A glutamate on one helix lay amid the tyrosines and leucines of the binding site, offering a negative charge on a largely uncharged surface. The target was a helix-turn-helix domain-containing protein from Staphylococcus, and the binder was an antibody Fv, with its heavy chain (HC) and light chain (LC) each numbered sequentially. All structures and effects on binding described here were inferred by computation, not observed.

Target sequence: MIERHKKLIKLFLSNPYTYLSANEIAEYLNVSNRTVRNDIKILNDKFENTIIKSAKSKGYVLNNQ

Starting design: VH: EVQLVESGGGLVQPKGSLKLSCAASGFVFFVSNMNWVRQAPGKGLEWVARILRKQDSYATYYADSVKDRFTISRDDSQSMLYLQMNNLKTEDTAMYYCVRAQLITPNDPTYSYLDYWGQGTLVTVSA VL: DIQMTQSTSSLSASLGDRVTISCRASQDISNFLNWYQQKPDGTVKVLIYYASSLQSGVPSRFSGSGSGTDYSLTISNLEQEDIATYFCQQSSSTLATFGGGTKLEIK

In silico complex, binder last:
Amino acid sequence: MIERHKKLIKLFLSNPYTYLSANEIAEYLNVSNRTVRNDIKILNDKFENTIIKSAKSKGYVLNNQ
Amino acid sequence: EVQLVESGGGLVQPKGSLKLSCAASGFVFFVSNMNWVRQAPGKGLEWVARILRKQDSYATYYADSVKDRFTISRDDSQSMLYLQMNNLKTEDTAMYYCVRAQLITPNDPTYSYLDYWGQGTLVTVSA
Amino acid sequence: DIQMTQSTSSLSASLGDRVTISCRASQDISNFLNWYQQKPDGTVKVLIYYASSLQSGVPSRFSGSGSGTDYSLTISNLEQEDIATYFCQQSSSTLATFGGGTKLEIK
């Protein structure tokens, strides 16, 4: 797993109930919003489960289920 | 590791002013909601103020006892939290803690708990 | 404002005891009740959030219970390091308020 994906996972684990916008994640990782969306898709596919879920207009949050 | 280091406390006369600072490290400051909590000598804890993250428009909330005299602010580029205290009263004498909030529910910063506390900085307001 | 009352300001117990600290809210706070520990040196940490959720890294001998207006913190098998003052705090309104604290001493 690449270092950027480890940072992304740690960010969500450290903020388990916080909706993080694509802009916030992109700013933290120093990448584009498109890269953030692609990274989340890659991680969800890798774990064969939605570990990070999206909510329209709110952003992304850890799937605590 | 999460660290919150307060500074700027000291002795000040009534009606004076003082500005507290809190240096944050070990977590992503700009996505976090921040608080000040105080404790008068020999007394309990009293919540003072809250400032929300940038994504929530830096909204601010104050205890009635300090409203219109204290101003909470932050500088995300420096990971700093501030408390500007004006028109100080002897009742403001306390240890002031910089505190990070963690949400309990996704939608409302009211529903939170205070998960990391600094060591505090002492403010003494004495004639 | 929501008033938070810890009717016992000081409590003495022996090592190994089970200790219960009570907290009452002036109105229903729907389990939005947190517990904090303040050590004698002044350091503060959260123990329990949302009435009964144990914070990561907190020993399992700490537990929280209650609902509505009445809440409790229980410390089973009391240890020397548990000498502290314990505060409840409601987070059901924008004006967060703390209880007056309960100082726990070892006999």

In the starting model, HC V28, F30 and V31 of CDR-H1 rested against the target's helical residues L11, E24, E27 and Y28 and its loop residue L20. From CDR-H2, HC R53 and Q55 met the glutamate, target E24, while CDR-H3 lay along target S14 and the loop from Y17 to Y19. Each trial was compared with the parent, the best design up to that point.

The first trial, HC R53I with LC Y49F, sharply reduced predicted binding. HC R53 had formed a salt bridge with target E24 and a hydrogen bond to the backbone of target Y19, neither of which an isoleucine side chain can make. LC Y49, a framework residue, had only grazed target Y17. No reliable pose emerged, and although the arginine was the likelier cause, the mutations were not separated.

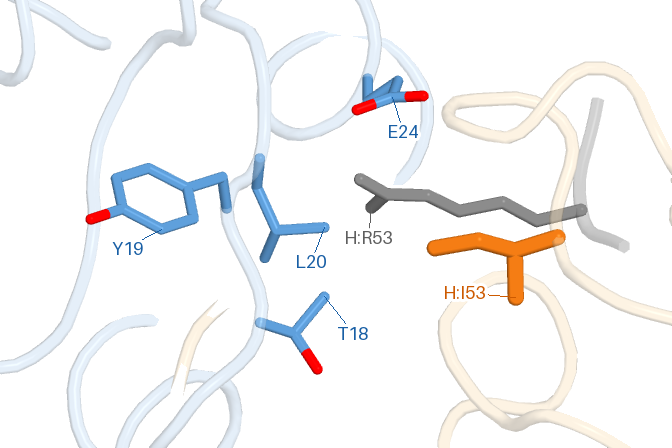
HC R53I near target Y19 and E24, with the old side chain in gray, the new one in orange and target residues in blue. Only one of the repeated predictions is pictured each time, with dashes for its possible hydrogen bonds; the text follows the consensus of the predictions, so the two can differ.

HC V31I left predicted binding essentially unchanged. Isoleucine lay against target L20 and E24 as valine had, so the extra methylene appeared to fit without adding much. The parent was retained.

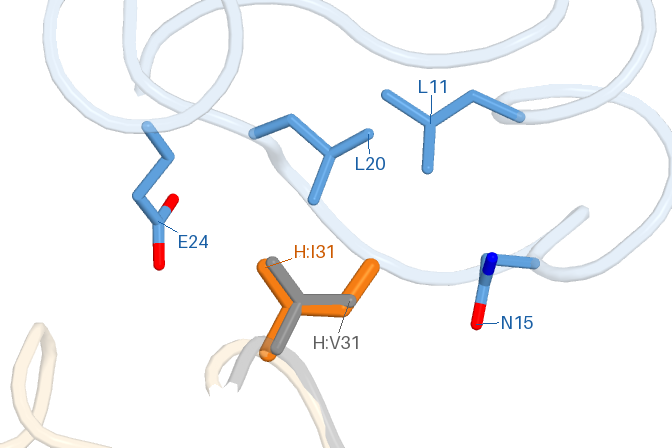
HC V31I with target L11, N15, L20 and E24.

With HC I104S, computed binding went up. Both residues made only marginal contact with target Y17, but nearby HC P106 now packed against that tyrosine. Removing a bulky, little-used side chain may have let CDR-H3 settle more closely. This variant became the parent.

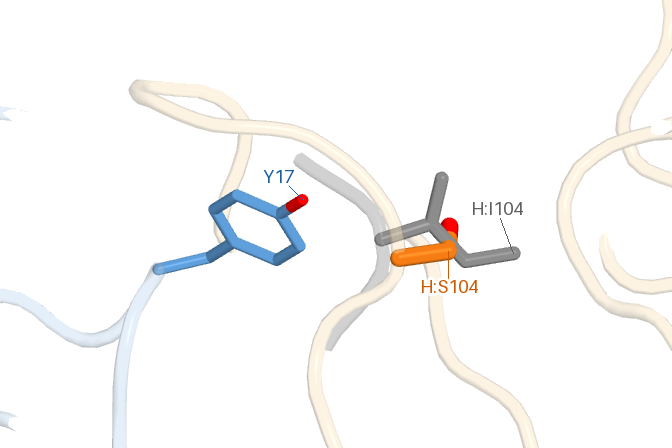
HC I104S beside target Y17.

The pair HC R53Q/Q102T was computed to be strongly unfavorable and could not be placed on the target with confidence. Glutamine lacks the charge that HC R53 had offered target E24, and threonine may be too short to reach the backbone of target S14, to which HC Q102 had hydrogen-bonded. Either loss could have contributed.

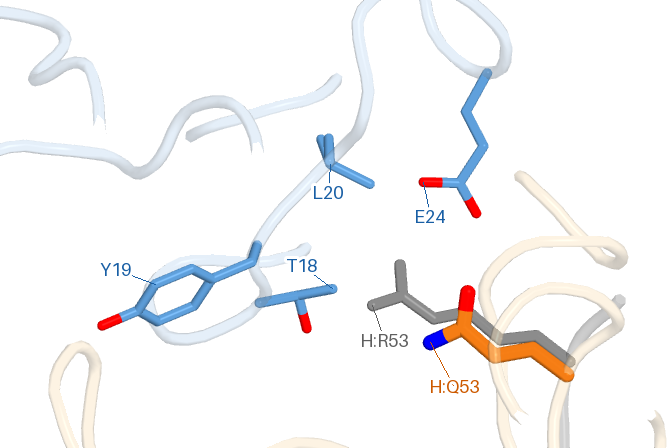
HC R53Q, laid onto the earlier design's pose, with target Y19 and E24.

HC L103F was predicted to stabilize the complex and was carried forward. Phenylalanine kept the leucine's contacts with target Y17 and T18, while LC Y49 gained both packing and a hydrogen bond with Y17. A contact between HC N107 and target Y19 was lost. The broad ring plausibly suited its aromatic neighbor and helped both chains enclose it.

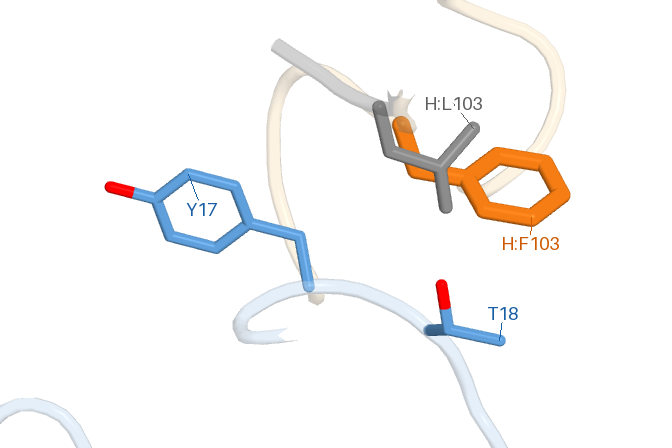
HC L103F with target Y17 and T18.

HC F30W ranked far lower than the parent. Phenylalanine had spanned target E24, E27 and Y28, whereas tryptophan lost E27, and a new contact between HC P106 and target Y19 did not compensate. The larger indole probably fitted this helical face less well.

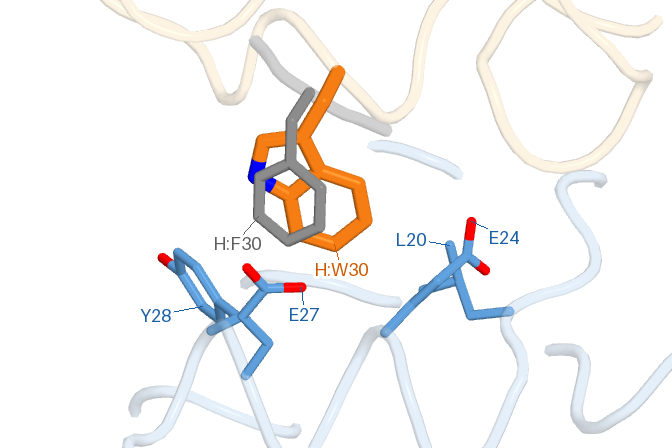
HC F30W against target E24, E27 and Y28.

Computed binding went down steeply with HC P106I. The proline had packed on target Y17 and formed a backbone hydrogen bond to Y19, but isoleucine made no lasting contact. HC K54 gained a salt bridge with target E27, to no net benefit. Because proline restricts the backbone, it may have held CDR-H3 in a suitable shape.

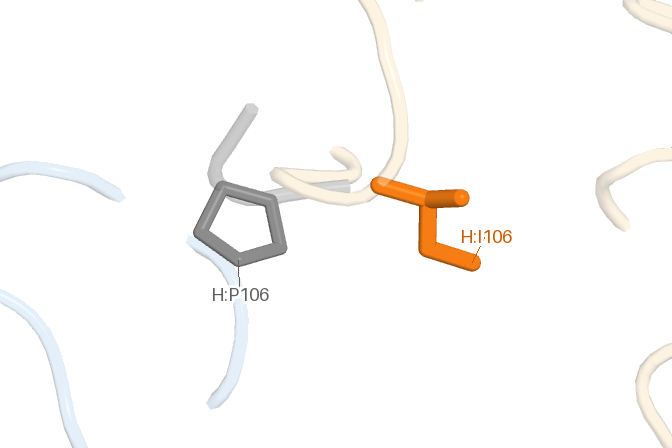
HC P106I, with the old binder laid onto the new pose and no target residue close enough to be drawn.

HC V31I/Q55R improved predicted binding, and both mutations entered the parent. HC Q55 had hydrogen-bonded to target S21 and touched E24. Arginine instead formed a salt bridge with E24, packed on S21, E24 and K58, and hydrogen-bonded to the backbone of Y19, S57 and K58. Its length and guanidinium group suit a site where a carboxylate lies near backbone carbonyls. Since HC V31I again changed no contacts and had been neutral alone, the gain probably came from the arginine.

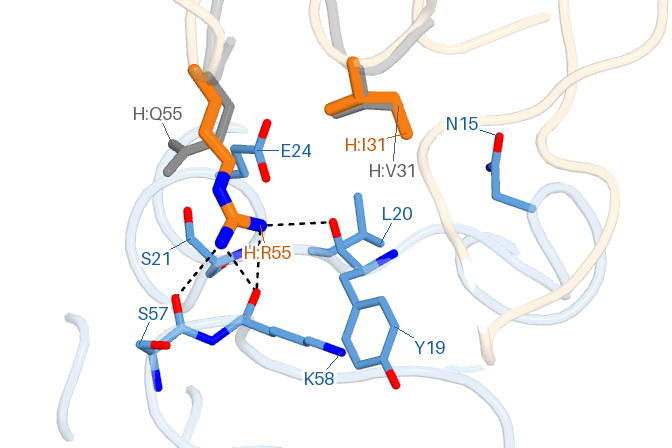
HC V31I/Q55R with target Y19, L20, S21, E24, S57 and K58.

HC I31S/Q102Y was predicted to destabilize the complex severely, and its pose was uncertain. Serine offered little nonpolar surface for target L20, while tyrosine put a bulky ring where glutamine had bonded to the backbone of target S14. Their individual effects could not be distinguished.

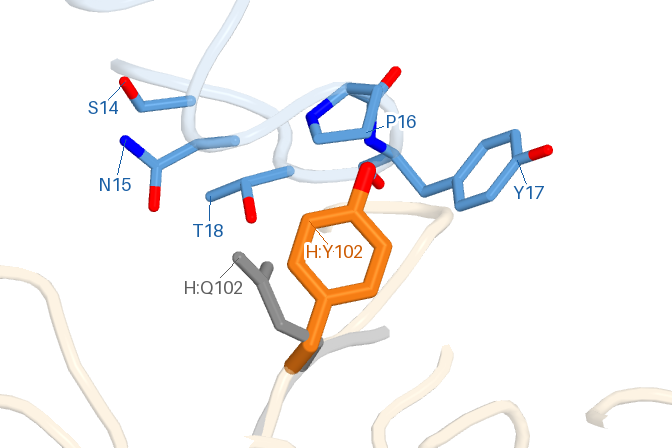
HC Q102Y, laid onto the earlier design's pose, near target S14, N15 and Y17.

HC I31F greatly reduced predicted binding and likewise yielded no dependable pose. The space beside target L20 and E24 had accepted valine and isoleucine about equally, so it was probably too confined for an aromatic ring.

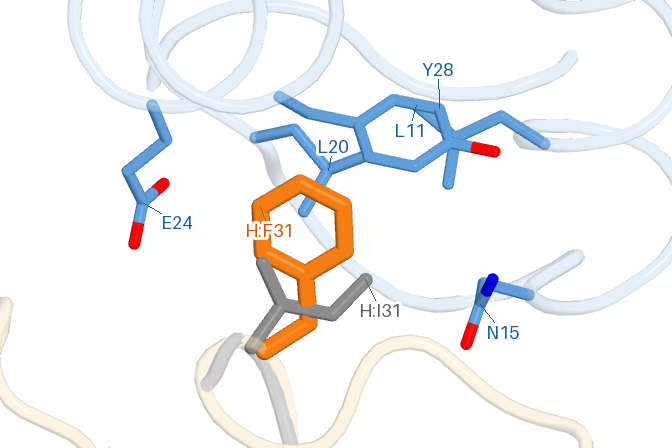
HC I31F among target L11, L20, E24 and Y28.

The mutation HC S104L was computed to be highly unfavorable. Leucine, like serine, only brushed target Y17, so the contacts did not explain the result. Together with the earlier gain on removing isoleucine, it suggested that a large nonpolar side chain suited this part of the loop poorly.

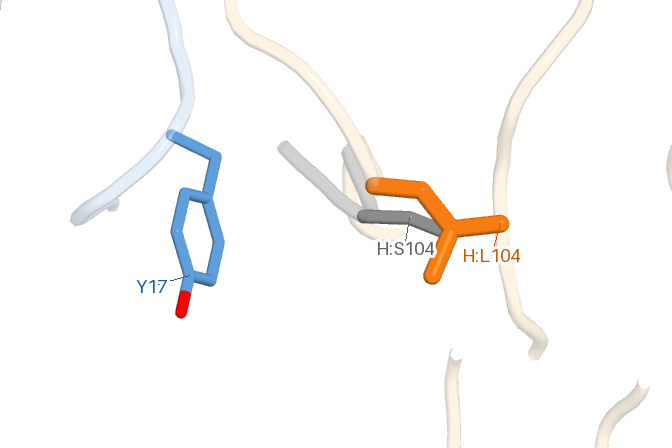
HC S104L beside target Y17.

For HC V28W, computed binding fell markedly. Valine had touched both target L11 and Y28. Tryptophan kept only Y28, and HC F30 lost its own contact with that tyrosine, as though the indole had displaced its neighbor.

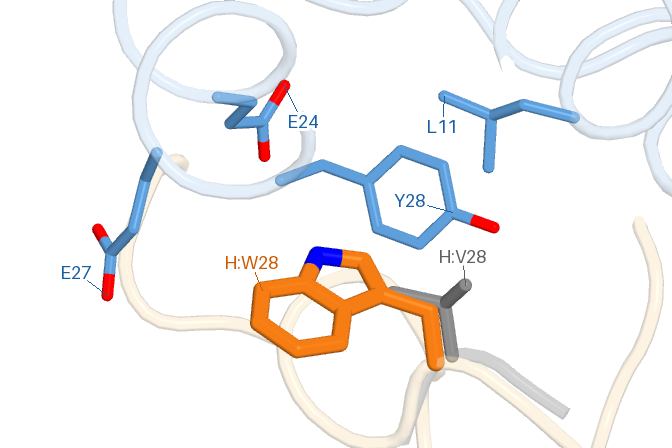
HC V28W with target L11 and Y28.

HC R55F ranked lower than the parent. The ring still lay against target S21 and E24, but the salt bridge, the backbone hydrogen bonds and the packing on K58 disappeared. Bulk alone apparently could not replace the arginine's polar interactions.

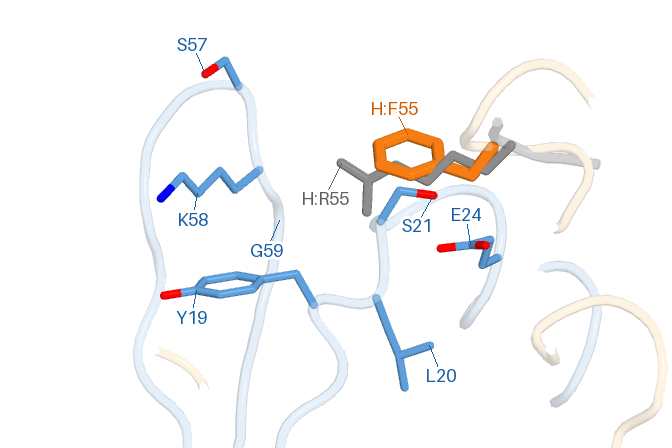
HC R55F with target Y19, S21, E24, S57 and K58.

Predicted binding was much reduced by HC R53Y/F103I, for which no convincing pose was found. Tyrosine could not supply the salt bridge to target E24, and isoleucine removed the ring that had lain on target Y17 and T18. Both may have mattered.

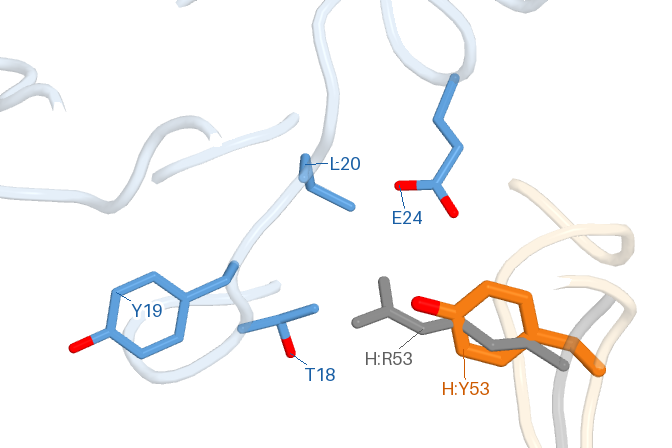
HC R53Y near target T18, Y19, L20 and E24.

HC V28W/R53A also ranked far below the parent, with no well-defined pose. Alanine removed the side chain that had bonded to target E24 and Y19. Tryptophan at HC position 28 had already been damaging alone, however, so the alanine's share was unclear.

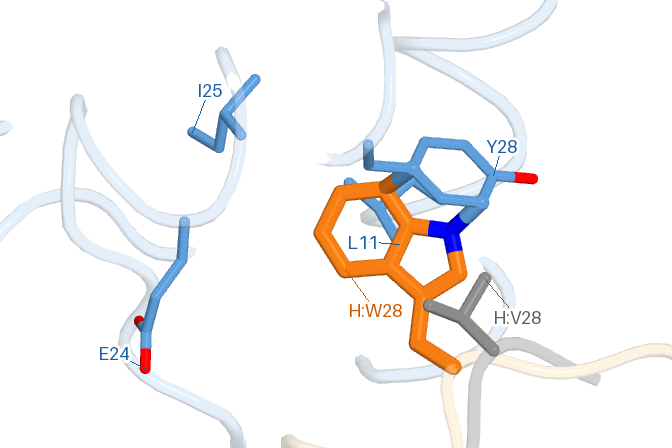
HC V28W with target L11, E24 and Y28.

The combination HC R55N/S104Q was predicted to destabilize the complex substantially. Asparagine, short and neutral, kept only packing against target E24 and lost the arginine's polar network. Glutamine at HC position 104 remained barely in contact with target Y17, although its size may have added to the cost.

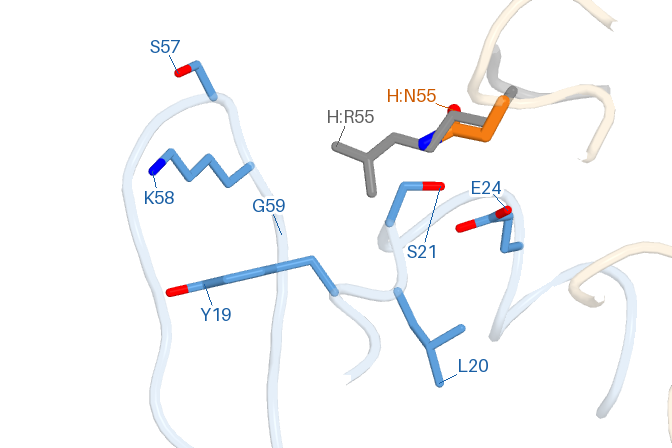
HC R55N with target Y19, S21, E24, S57 and K58.

HC P106S with LC F32Y was computed to be unfavorable. Serine gave up the proline's packing on target Y17, and neither residue at LC position 32 engaged the target consistently. The proline's removal was the more plausible cause, in keeping with HC P106I, but it was not isolated here.

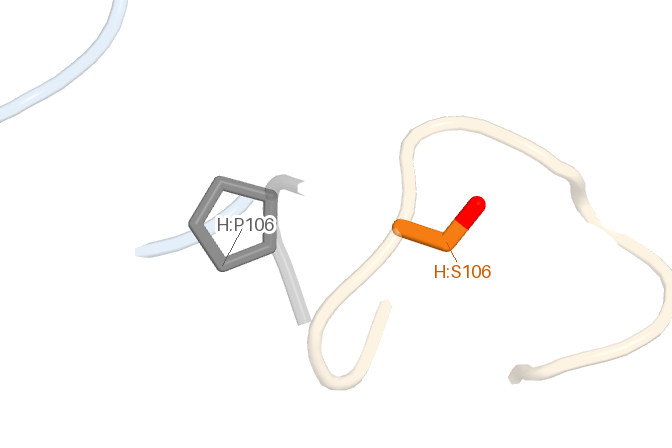
HC P106S, with the old binder laid onto the new pose and no target residue near enough to be drawn.

With the reversion HC F103L, computed binding went down. Leucine retained target Y17 but lost T18, supporting the inference that the broader ring covered this loop better.

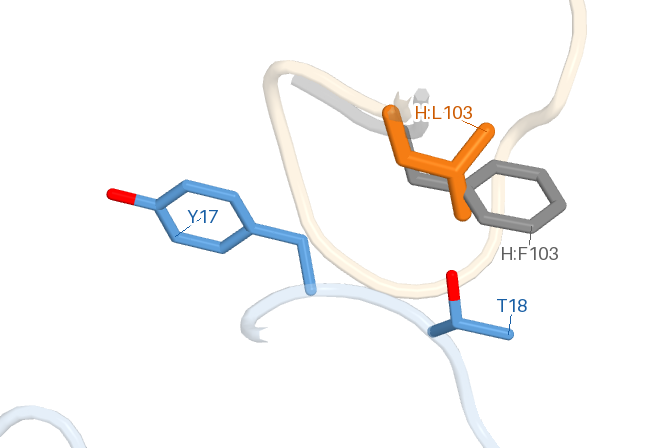
HC F103L with target Y17 and T18.

The best design overall therefore carried HC V31I/Q55R/L103F/I104S and an unaltered LC. It ranked far higher than the starting design, and its interface was predicted with confidence.

Final design: VH: EVQLVESGGGLVQPKGSLKLSCAASGFVFFISNMNWVRQAPGKGLEWVARILRKRDSYATYYADSVKDRFTISRDDSQSMLYLQMNNLKTEDTAMYYCVRAQFSTPNDPTYSYLDYWGQGTLVTVSA VL: DIQMTQSTSSLSASLGDRVTISCRASQDISNFLNWYQQKPDGTVKVLIYYASSLQSGVPSRFSGSGSGTDYSLTISNLEQEDIATYFCQQSSSTLATFGGGTKLEIK

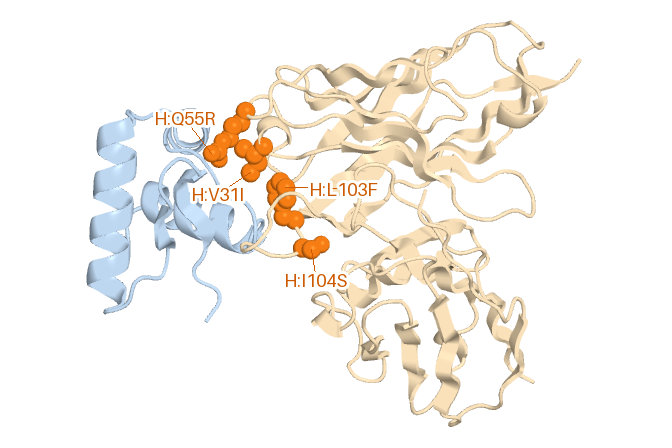
The whole final complex, with the target in pale blue, the binder in pale orange and side chains that differ from the start as orange spheres.

Taken together, the predictions favored arginines at HC positions 53 and 55, each pairing with target E24 and bonding to nearby target backbone. Every variant lacking HC R53 lost a reliable pose, although that residue was never mutated alone. Against target L11, L20 and Y28, they favored close-fitting nonpolar side chains: valine at HC 28, phenylalanine at HC 30, and valine or isoleucine at HC 31. Around target Y17 and T18, they favored phenylalanine at HC 103, a small serine at HC 104 and proline at HC 106, with LC Y49 alongside. HC Q102, bonded to the backbone of target S14, appeared worth keeping, though it too was changed only in combination. The changes to avoid were neutral replacements for the arginines, larger aromatic rings in CDR-H1, nonpolar bulk at HC 104 and loss of the proline at HC 106.